Designing a minibinder for a secretion system C-terminal sorting domain

The target is the secretion system C-terminal sorting domain-containing protein from an Ignavibacteriota bacterium.

Target sequence: MGKTMEEILPTEFQLKQNYPNPFKERTTIKFCVRDKARIGVEVFDSGRNKVETLVKEIKEAGTYKVEFNAKELANGIYFYRLQAGDFIETKKMVLLR

Starting binder sequence: SREEKKRRFREESEKFKAFLARLKAEAPGLSKEEIAERFRKEQEEYQSRVEPLLVDEEDKEEYDKNQDEGAALLLKLAKEKQ

Predicted complex (target, then binder):
Amino acid sequence: MGKTMEEILPTEFQLKQNYPNPFKERTTIKFCVRDKARIGVEVFDSGRNKVETLVKEIKEAGTYKVEFNAKELANGIYFYRLQAGDFIETKKMVLLR
Amino acid sequence: SREEKKRRFREESEKFKAFLARLKAEAPGLSKEEIAERFRKEQEEYQSRVEPLLVDEEDKEEYDKNQDEGAALLLKLAKEKQ
Repeated sequence: MGKTMEEILPTEFQLKQNYPNPFKERTTIKFCVRDKARIGVEVFDSGRNKVETLVKEIKEAGTYKVEFNAKELANGIYFYRLQAGDFIETKKMVLLR
Repeated sequence: SREEKKRRFREESEKFKAFLARLKAEAPGLSKEEIAERFRKEQEEYQSRVEPLLVDEEDKEEYDKNQDEGAALLLKLAKEKQ
């Protein structure tokens, strides 16, 4: 167990804009967990079809990053959503090859 | 203060909207790659300046709306280059 905290824990749940945006193949999605919760991070296409589940697990308080890989997806706007209990936030990202 | 953060957010929001208008006007003379790179850089700076300023839900919603408008414009301009 570390004796000294080296990171400041987030004070709220938060979904951040992906980087890079636009992206050609891969992009990073960052999110903040205020307190221990069941976390879902999912990606949807413009027709609201689920493309991928990036996170589905209980996470402790902290700041996290996950990578999304577009694979064979077409250019367009995609949605990614953070769900943490009652907290729900959705943002858009742009795939542009 | 909270009021100063809200004022600064409003200023940044106007700057981002002005950037989008300028990008749209300049796009005919730019490649798709140049449009995308200009958008990427501006968005990164906009996020960095704005995130510390978002003190209430009203401003968070306006920030999200500005990002959505930027994404839609980028897609439209890129399609016009194909």

All structures and binding effects described here are computed predictions, and none has been measured in an experiment.

1. All told, the Arg40Tyr mutant is predicted to bind the target far more weakly than the starting design, our template. Arg40, on the binder's second helix, hydrogen-bonds to Tyr19 in a target loop. With tyrosine there, no reliable complex emerges. A rigid, uncharged ring may be a poor substitute for arginine's long, flexible polar side chain.

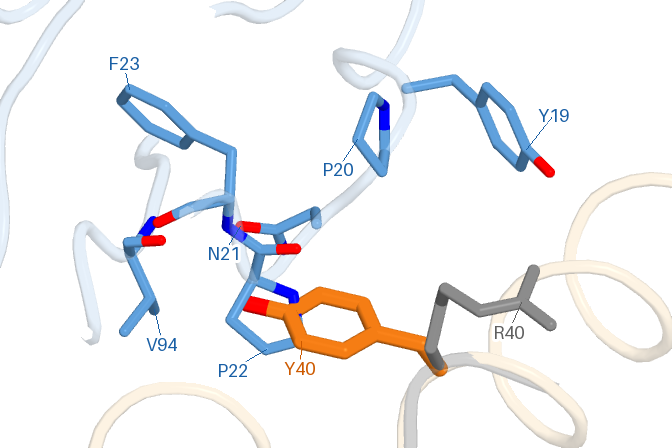
Arg40Tyr, overlaid on the template's pose near target residues Tyr19 to Phe23 and Val94, with the old side chain gray, the new one orange and the target's residues blue. Each close-up shows one of several predicted models, with close polar atoms joined by dashes; some don't hold up in repeat predictions, and the text doesn't count them.

2. Were the binder to take on Phe39Ile and Asp68Asn, the expected result would be a large loss of binding. Phe39, on helix 2, rests against the target's Pro22, and Asp68, on helix 3, against its Lys92. The mutant's placement is uncertain. Losing either the aromatic ring or the negative charge beside lysine could be responsible.

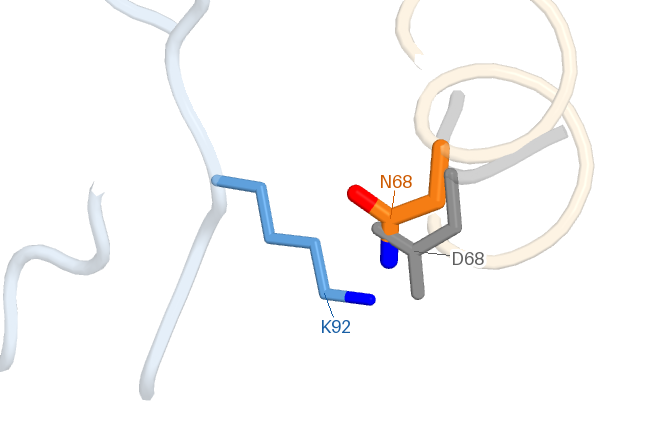
Asp68Asn, overlaid on the template's pose, with the target's Lys92.

3. Glu51Phe with Leu74Phe leaves the binder's modelled hold on the target much looser. In the template, Glu51 on helix 2 forms a salt bridge with the target's Lys16, while Leu74 on helix 3 lies against its Pro22 and Leu96. No dependable binding arrangement is found. One replacement removes a charge pair and the other adds bulk, and their effects cannot be separated.

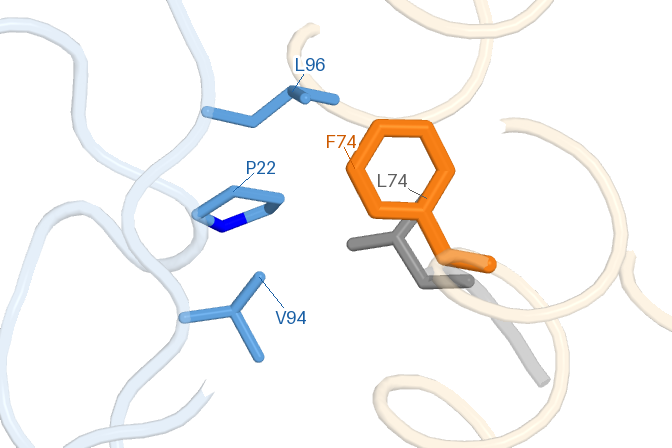
Leu74Phe with the target's Pro22, Val94 and Leu96.

4. In simulations of the complex, the Ala78Leu mutant binds far less favorably than the template. Ala78, late in helix 3, touches the target's Leu96. Leucine might seem a natural hydrophobic partner, yet the mutant cannot be positioned with confidence. Alanine's methyl group probably fills most of the available space.

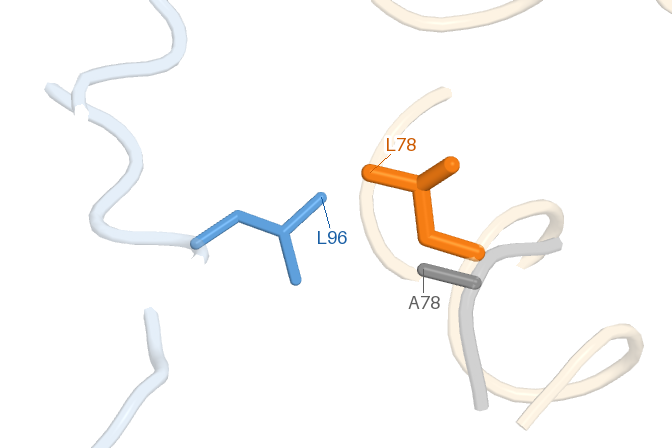
Ala78Leu with the target's Leu96.

5. Overall, the mutant with Gln47Lys and Gln67Glu is predicted to bind about as well as the template, which stays. Both binder positions face the target's Gln17. Lys47 preserves the packing there and adds a hydrogen bond, whereas Glu67 loses the bond that Gln67 made. The binder's Asp64 also gains a salt bridge to the target's Lys92. Gains and losses may simply cancel.

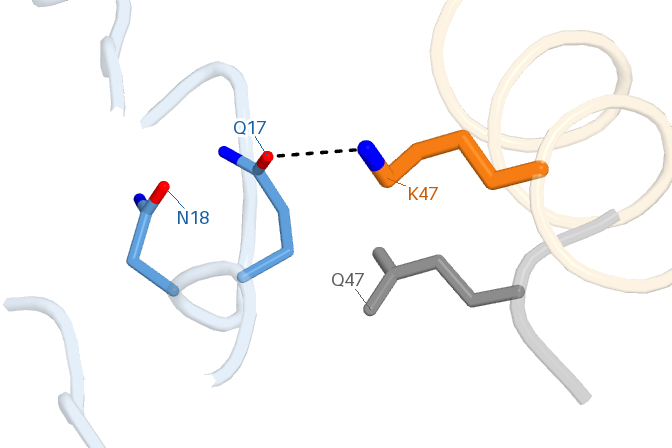
Gln47Lys with the target's Gln17 and Asn18.

6. Introducing Lys60Arg and Leu74Tyr would, by prediction, cost a great deal of binding. Lys60, on helix 3, has no persistent target partner, while Leu74 meets the target's Pro22 and Leu96. No trustworthy complex forms. Since arginine keeps the charge, suspicion falls on a second aromatic ring at 74, though neither ring is tested alone.

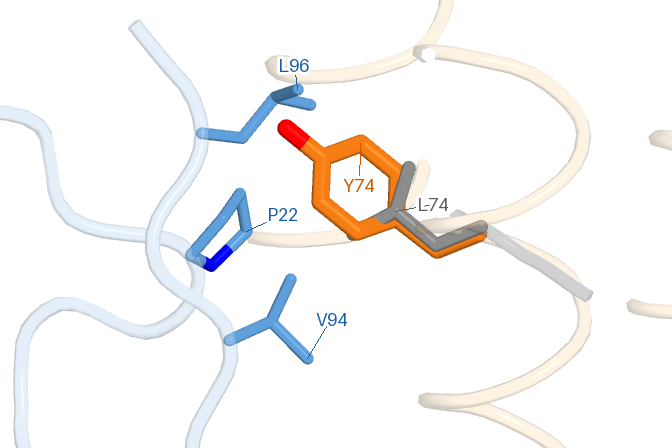
Leu74Tyr, overlaid on the template's pose, with the target's Pro22, Val94 and Leu96.

7. Arg40Lys with Lys60Tyr makes the computed grip on the target looser. Lysine retains the charge of the binder's Arg40 but lacks the guanidinium group, so it may not reproduce the hydrogen bond to the target's Tyr19. With the mutant's placement unresolved, however, an effect of Tyr60 cannot be excluded.

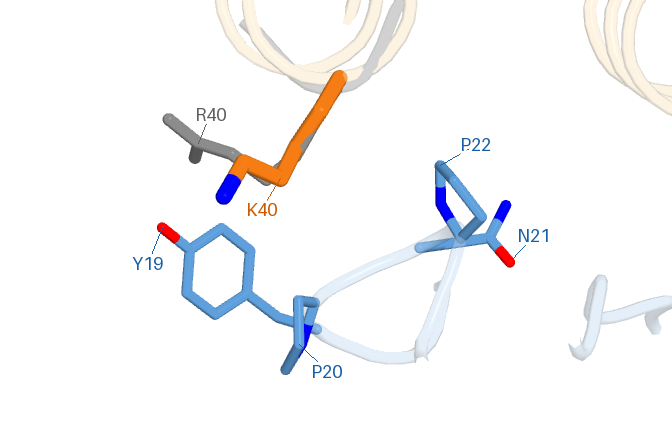
Arg40Lys with the target's Tyr19, Pro20, Asn21 and Pro22.

8. In the modelled complex, the Ala71Gln mutant binds far more favorably than the template. Ala71, on helix 3, only grazes the target's Ile77 and Val94. Glutamine reaches farther, lying against the target's strand residues Lys92 and Val94 and hydrogen-bonding to its loop residue Asn21. It appears to fill a gap while supplying a polar partner. This mutant becomes the template.

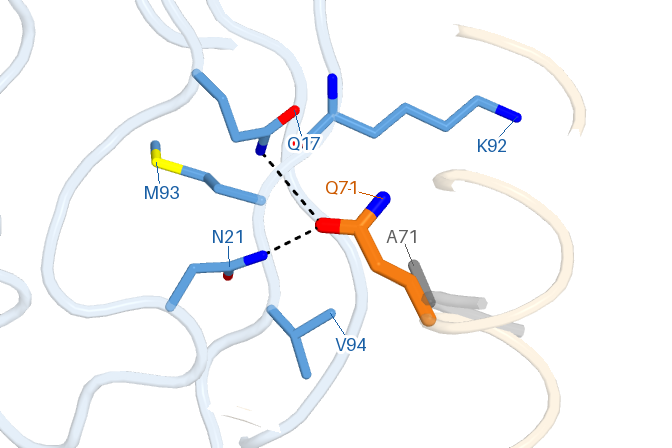
Ala71Gln with the target's Gln17, Asn21, Lys92, Met93 and Val94.

9. On balance, the Leu74Ile mutant is expected to bind much as the template does, and leucine stays. The binder's Leu74 now touches the target's Pro22, Val94 and Leu96, while isoleucine keeps only Pro22. The thinner packing carries no evident cost, suggesting that an aliphatic side chain of this size is enough.

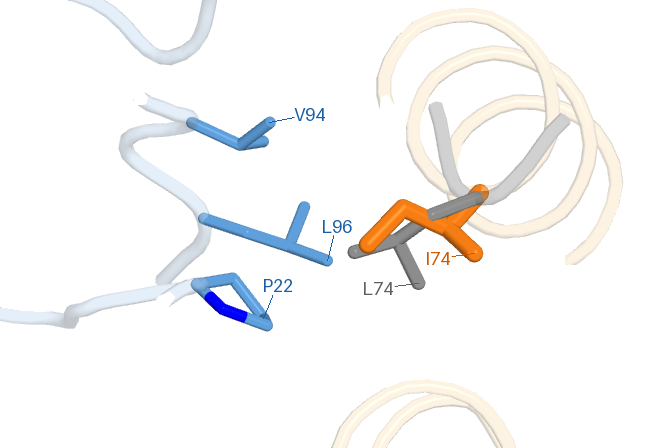
Leu74Ile with the target's Pro22, Val94 and Leu96.

10. Were the binder to adopt Asp68Leu, the predicted result would be a steep drop in binding. In this template, Asp68 forms a salt bridge with the target's Lys92. Leucine touches Lys92 and also the target's Ile77, but cannot pair charges, and the binder's Leu74 loses contact with the target's Val94. The charge seems worth more than added hydrophobic contact, consistent with the earlier mutant carrying Asp68Asn.

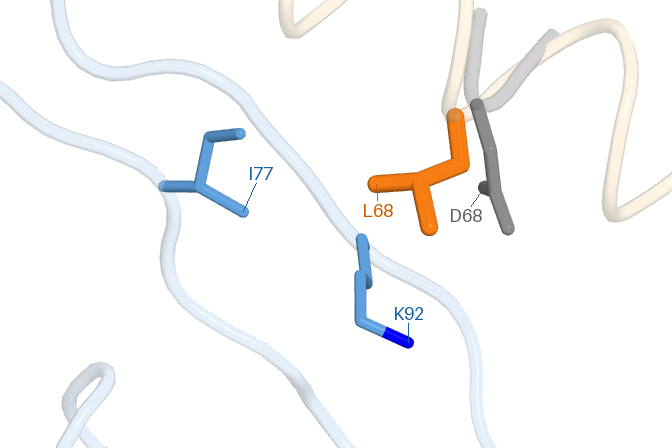
Asp68Leu with the target's Ile77 and Lys92.

11. Ala36Gln with Ala78Val leaves the predicted hold weaker. Both new side chains, on helices 2 and 3 respectively, press on the target's Leu96. The binder's Lys60 gains a salt bridge to the target's Glu12, but its Lys32 loses a hydrogen bond to the target's Arg97 backbone, and its Arg40 and Gln71 lose their contacts with the target's Asn21. Extra bulk near Leu96 may shift the binder, echoing Ala78Leu.

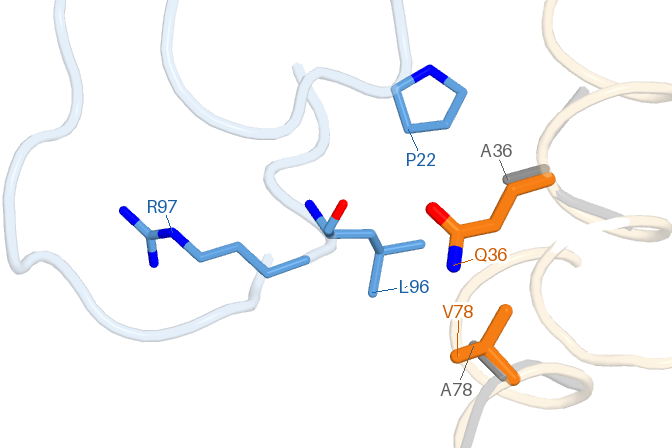
Ala36Gln and Ala78Val with the target's Pro22, Leu96 and Arg97.

12. In simulations, the Gln47Arg mutant binds about as favorably as the template, so it is not carried forward. Arginine lies against the target's Gln17 just as glutamine does. The binder's Gln67 picks up packing and a hydrogen bond with Gln17, and its Lys60 pairs with the target's Glu12, without evident benefit. Position 47 seems tolerant of long polar side chains.

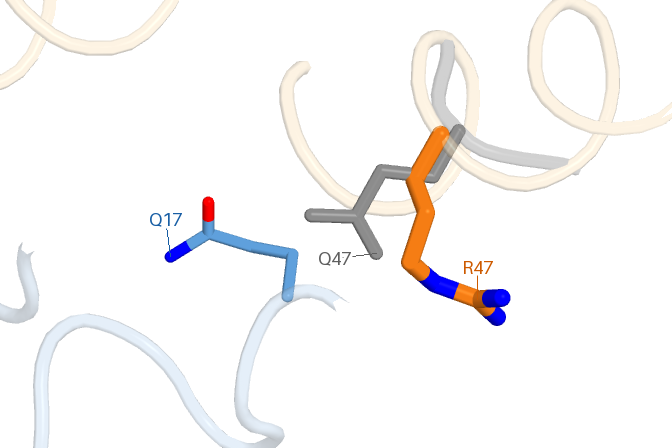
Gln47Arg with the target's Gln17.

13. Taken together, Arg40Lys and Gln67Trp are predicted to weaken binding greatly. The binder's Arg40 hydrogen-bonds to the target's Tyr19 and leans on its Asn21, but lysine merely skims that loop. Trp67 packs and hydrogen-bonds with the target's Gln17, which Gln67 only brushes in this template. Meanwhile, the binder's Gln43 loses its hydrogen bond to Asn21, and its Leu74 leaves the target's Val94. Weaker loop contact is a plausible cause, though tryptophan may contribute.

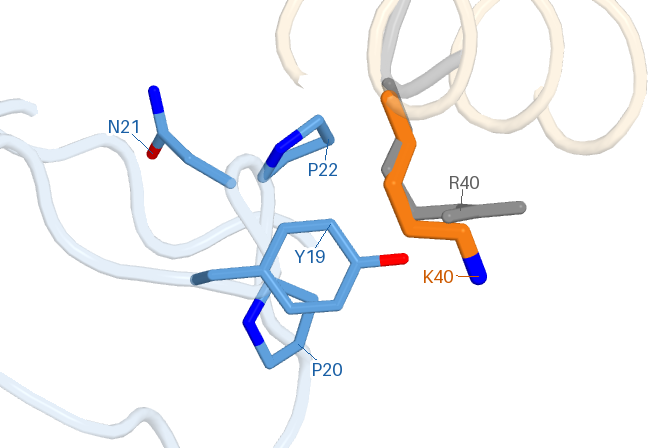
Arg40Lys with the target's loop from Tyr19 to Pro22.

14. Giving the binder Arg40Tyr and Leu74Val would bring a large computed loss of binding. Tyr40 lies along the target's Tyr19, Pro20 and Asn21 without arginine's hydrogen bond. The shorter Val74 scarcely reaches the target's Pro22 and Leu96, although the binder's Lys32 gains contact with Leu96. Arg40Tyr is already costly alone, so valine's share is unknown.

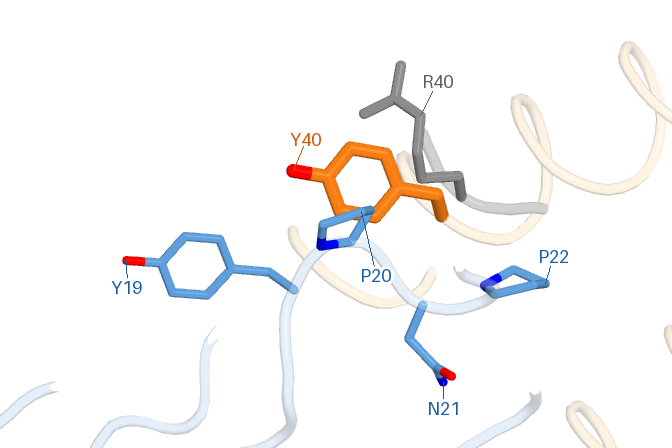
Arg40Tyr with the target's Tyr19, Pro20, Asn21 and Pro22.

15. Phe39Leu leaves the modelled hold on the target far looser. In this template, the binder's Phe39 makes only glancing contact with the target's Asn21 and Pro22, yet the mutant has no reliable bound arrangement. The contacts do not explain this. The ring may support the binder's own fold, which would also fit the mutant carrying Phe39Ile.

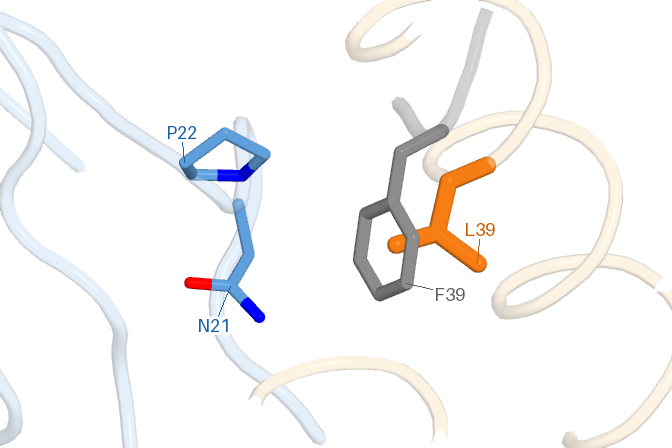
Phe39Leu with the target's Asn21 and Pro22.

16. In the simulated complex, the mutant with Arg40Phe and Gln71Leu binds much less favorably than the template. The binder's Arg40 and Gln71 hydrogen-bond to the target's Tyr19 and Asn21, respectively. Neither new side chain can do so, and the mutant's position is uncertain. This loop probably needs polar partners, though the individual costs are unknown.

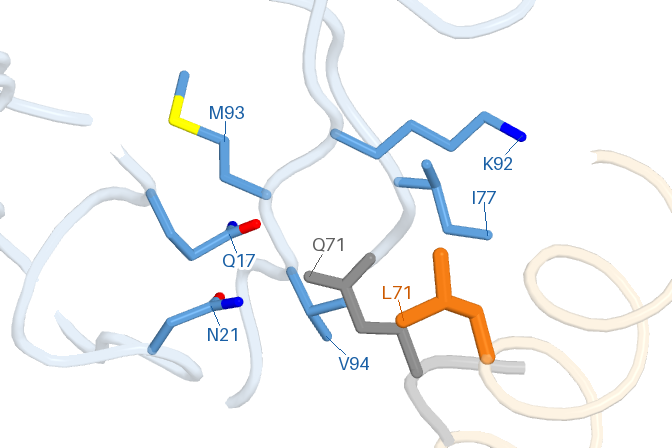
Gln71Leu with the target's Gln17, Asn21, Ile77, Lys92, Met93 and Val94.

17. All told, the mutant with Glu51Trp and Gln71His is predicted to bind far more weakly. The binder's His71 preserves glutamine's hydrogen bond to the target's Asn21 and its packing on Lys92 and Val94. Trp51 touches the target's Lys16 but forfeits the salt bridge. That lost charge pair, also removed by Glu51Phe, is the likelier cause, without being isolated.

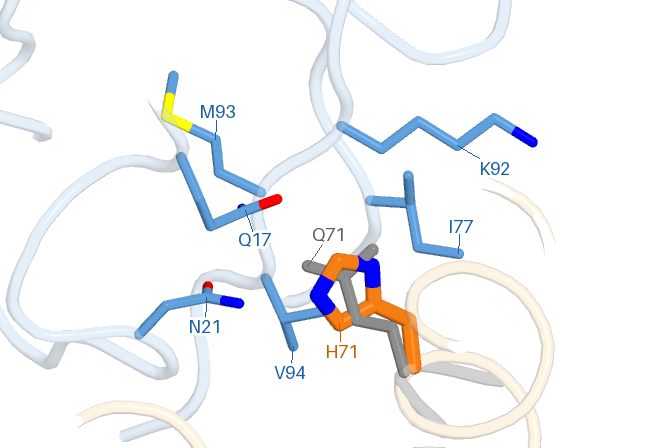
Gln71His with the target's Gln17, Asn21, Ile77, Lys92, Met93 and Val94.

18. Were the binder to take on Glu33Asp and Leu75Met, the predicted result would be an improvement in binding. On helix 2, Glu33 has no lasting target contact, and Asp33 just brushes the target's Lys24. On helix 3, Met75 covers the same target strand residues as leucine: Gly76, Ile77 and Val94. The binder's Lys60 gains a salt bridge to the target's Glu12, and its Gln67 a hydrogen bond to the target's Gln17, but both also appear with Gln47Arg to no advantage. Flexible methionine may fit better, though neither replacement can be credited alone. Both enter the template.

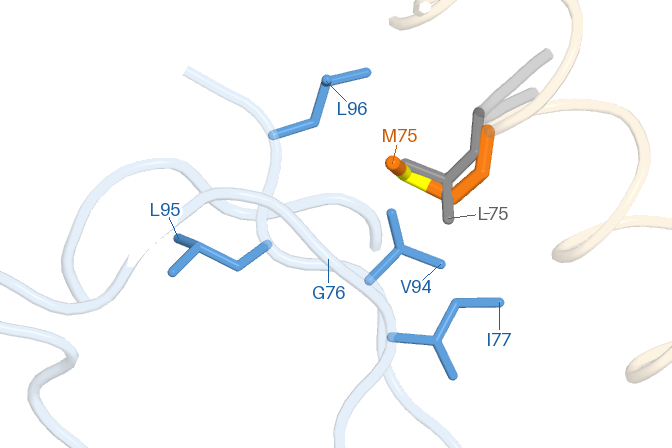
Leu75Met with the target's Gly76, Ile77, Val94, Leu95 and Leu96.

19. Arg40Tyr with Met75Glu makes the expected hold much looser. Here the binder's Arg40 rests on the target's Asn21, and its Met75 on the target's Gly76, Ile77 and Val94. No convincing complex is obtained. Burying glutamate against that nonpolar patch is probably unfavorable, but Arg40Tyr could account for the loss by itself.

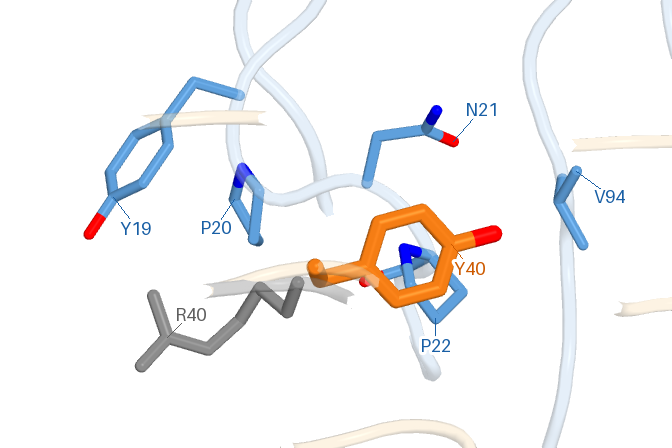
Arg40Tyr, overlaid on the template's pose, with target residues Tyr19 to Pro22 and Val94.

The best design is mutant 18, which carries Glu33Asp, Ala71Gln and Leu75Met. It is predicted to bind far better than the starting design, with a confidently modelled interface.

Final binder sequence: SREEKKRRFREESEKFKAFLARLKAEAPGLSKDEIAERFRKEQEEYQSRVEPLLVDEEDKEEYDKNQDEGQALLMKLAKEKQ

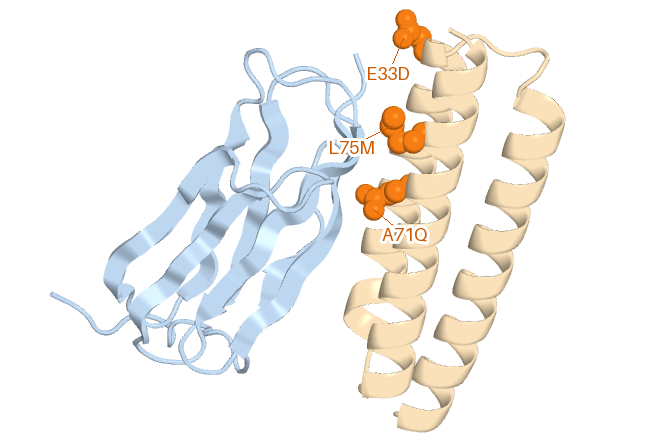
The whole final complex, with the target pale blue, the binder pale orange and the side chains that differ from the start shown as orange spheres.

The predictions favor a binder that offers polar side chains to the target's loop from Gln17 to Asn21. Glutamine at binder position 71 brings the clearest gain, and in the final design it hydrogen-bonds to both Gln17 and Asn21 while packing on the target's Lys92 and Val94. The binder's Arg40, Gln43, Glu44 and Gln67 also line this loop, and position 47 accepts several long polar residues. Every mutant lacking Arg40 fares worse, although its hydrogen bond to Tyr19 is absent from the final model.

The models also favor acidic binder residues at 51, 64 and 68, facing the target's Lys16, Lys91 and Lys92, while the binder's Lys32 and Lys60 reach the target's Arg97 backbone and Glu12. The target's nonpolar surface around Pro22, Ile77, Val94 and Leu96 is best met by leucine or isoleucine at binder position 74, methionine at 75 and a small alanine at 78, with Phe39 retained.

The predictions argue against replacing the binder's Arg40 or Phe39, neutralizing its Asp68 and enlarging its Ala78. Less certainly, because the evidence comes from paired replacements, they disfavor aromatic rings at binder positions 51 and 74 and a negative charge at 75.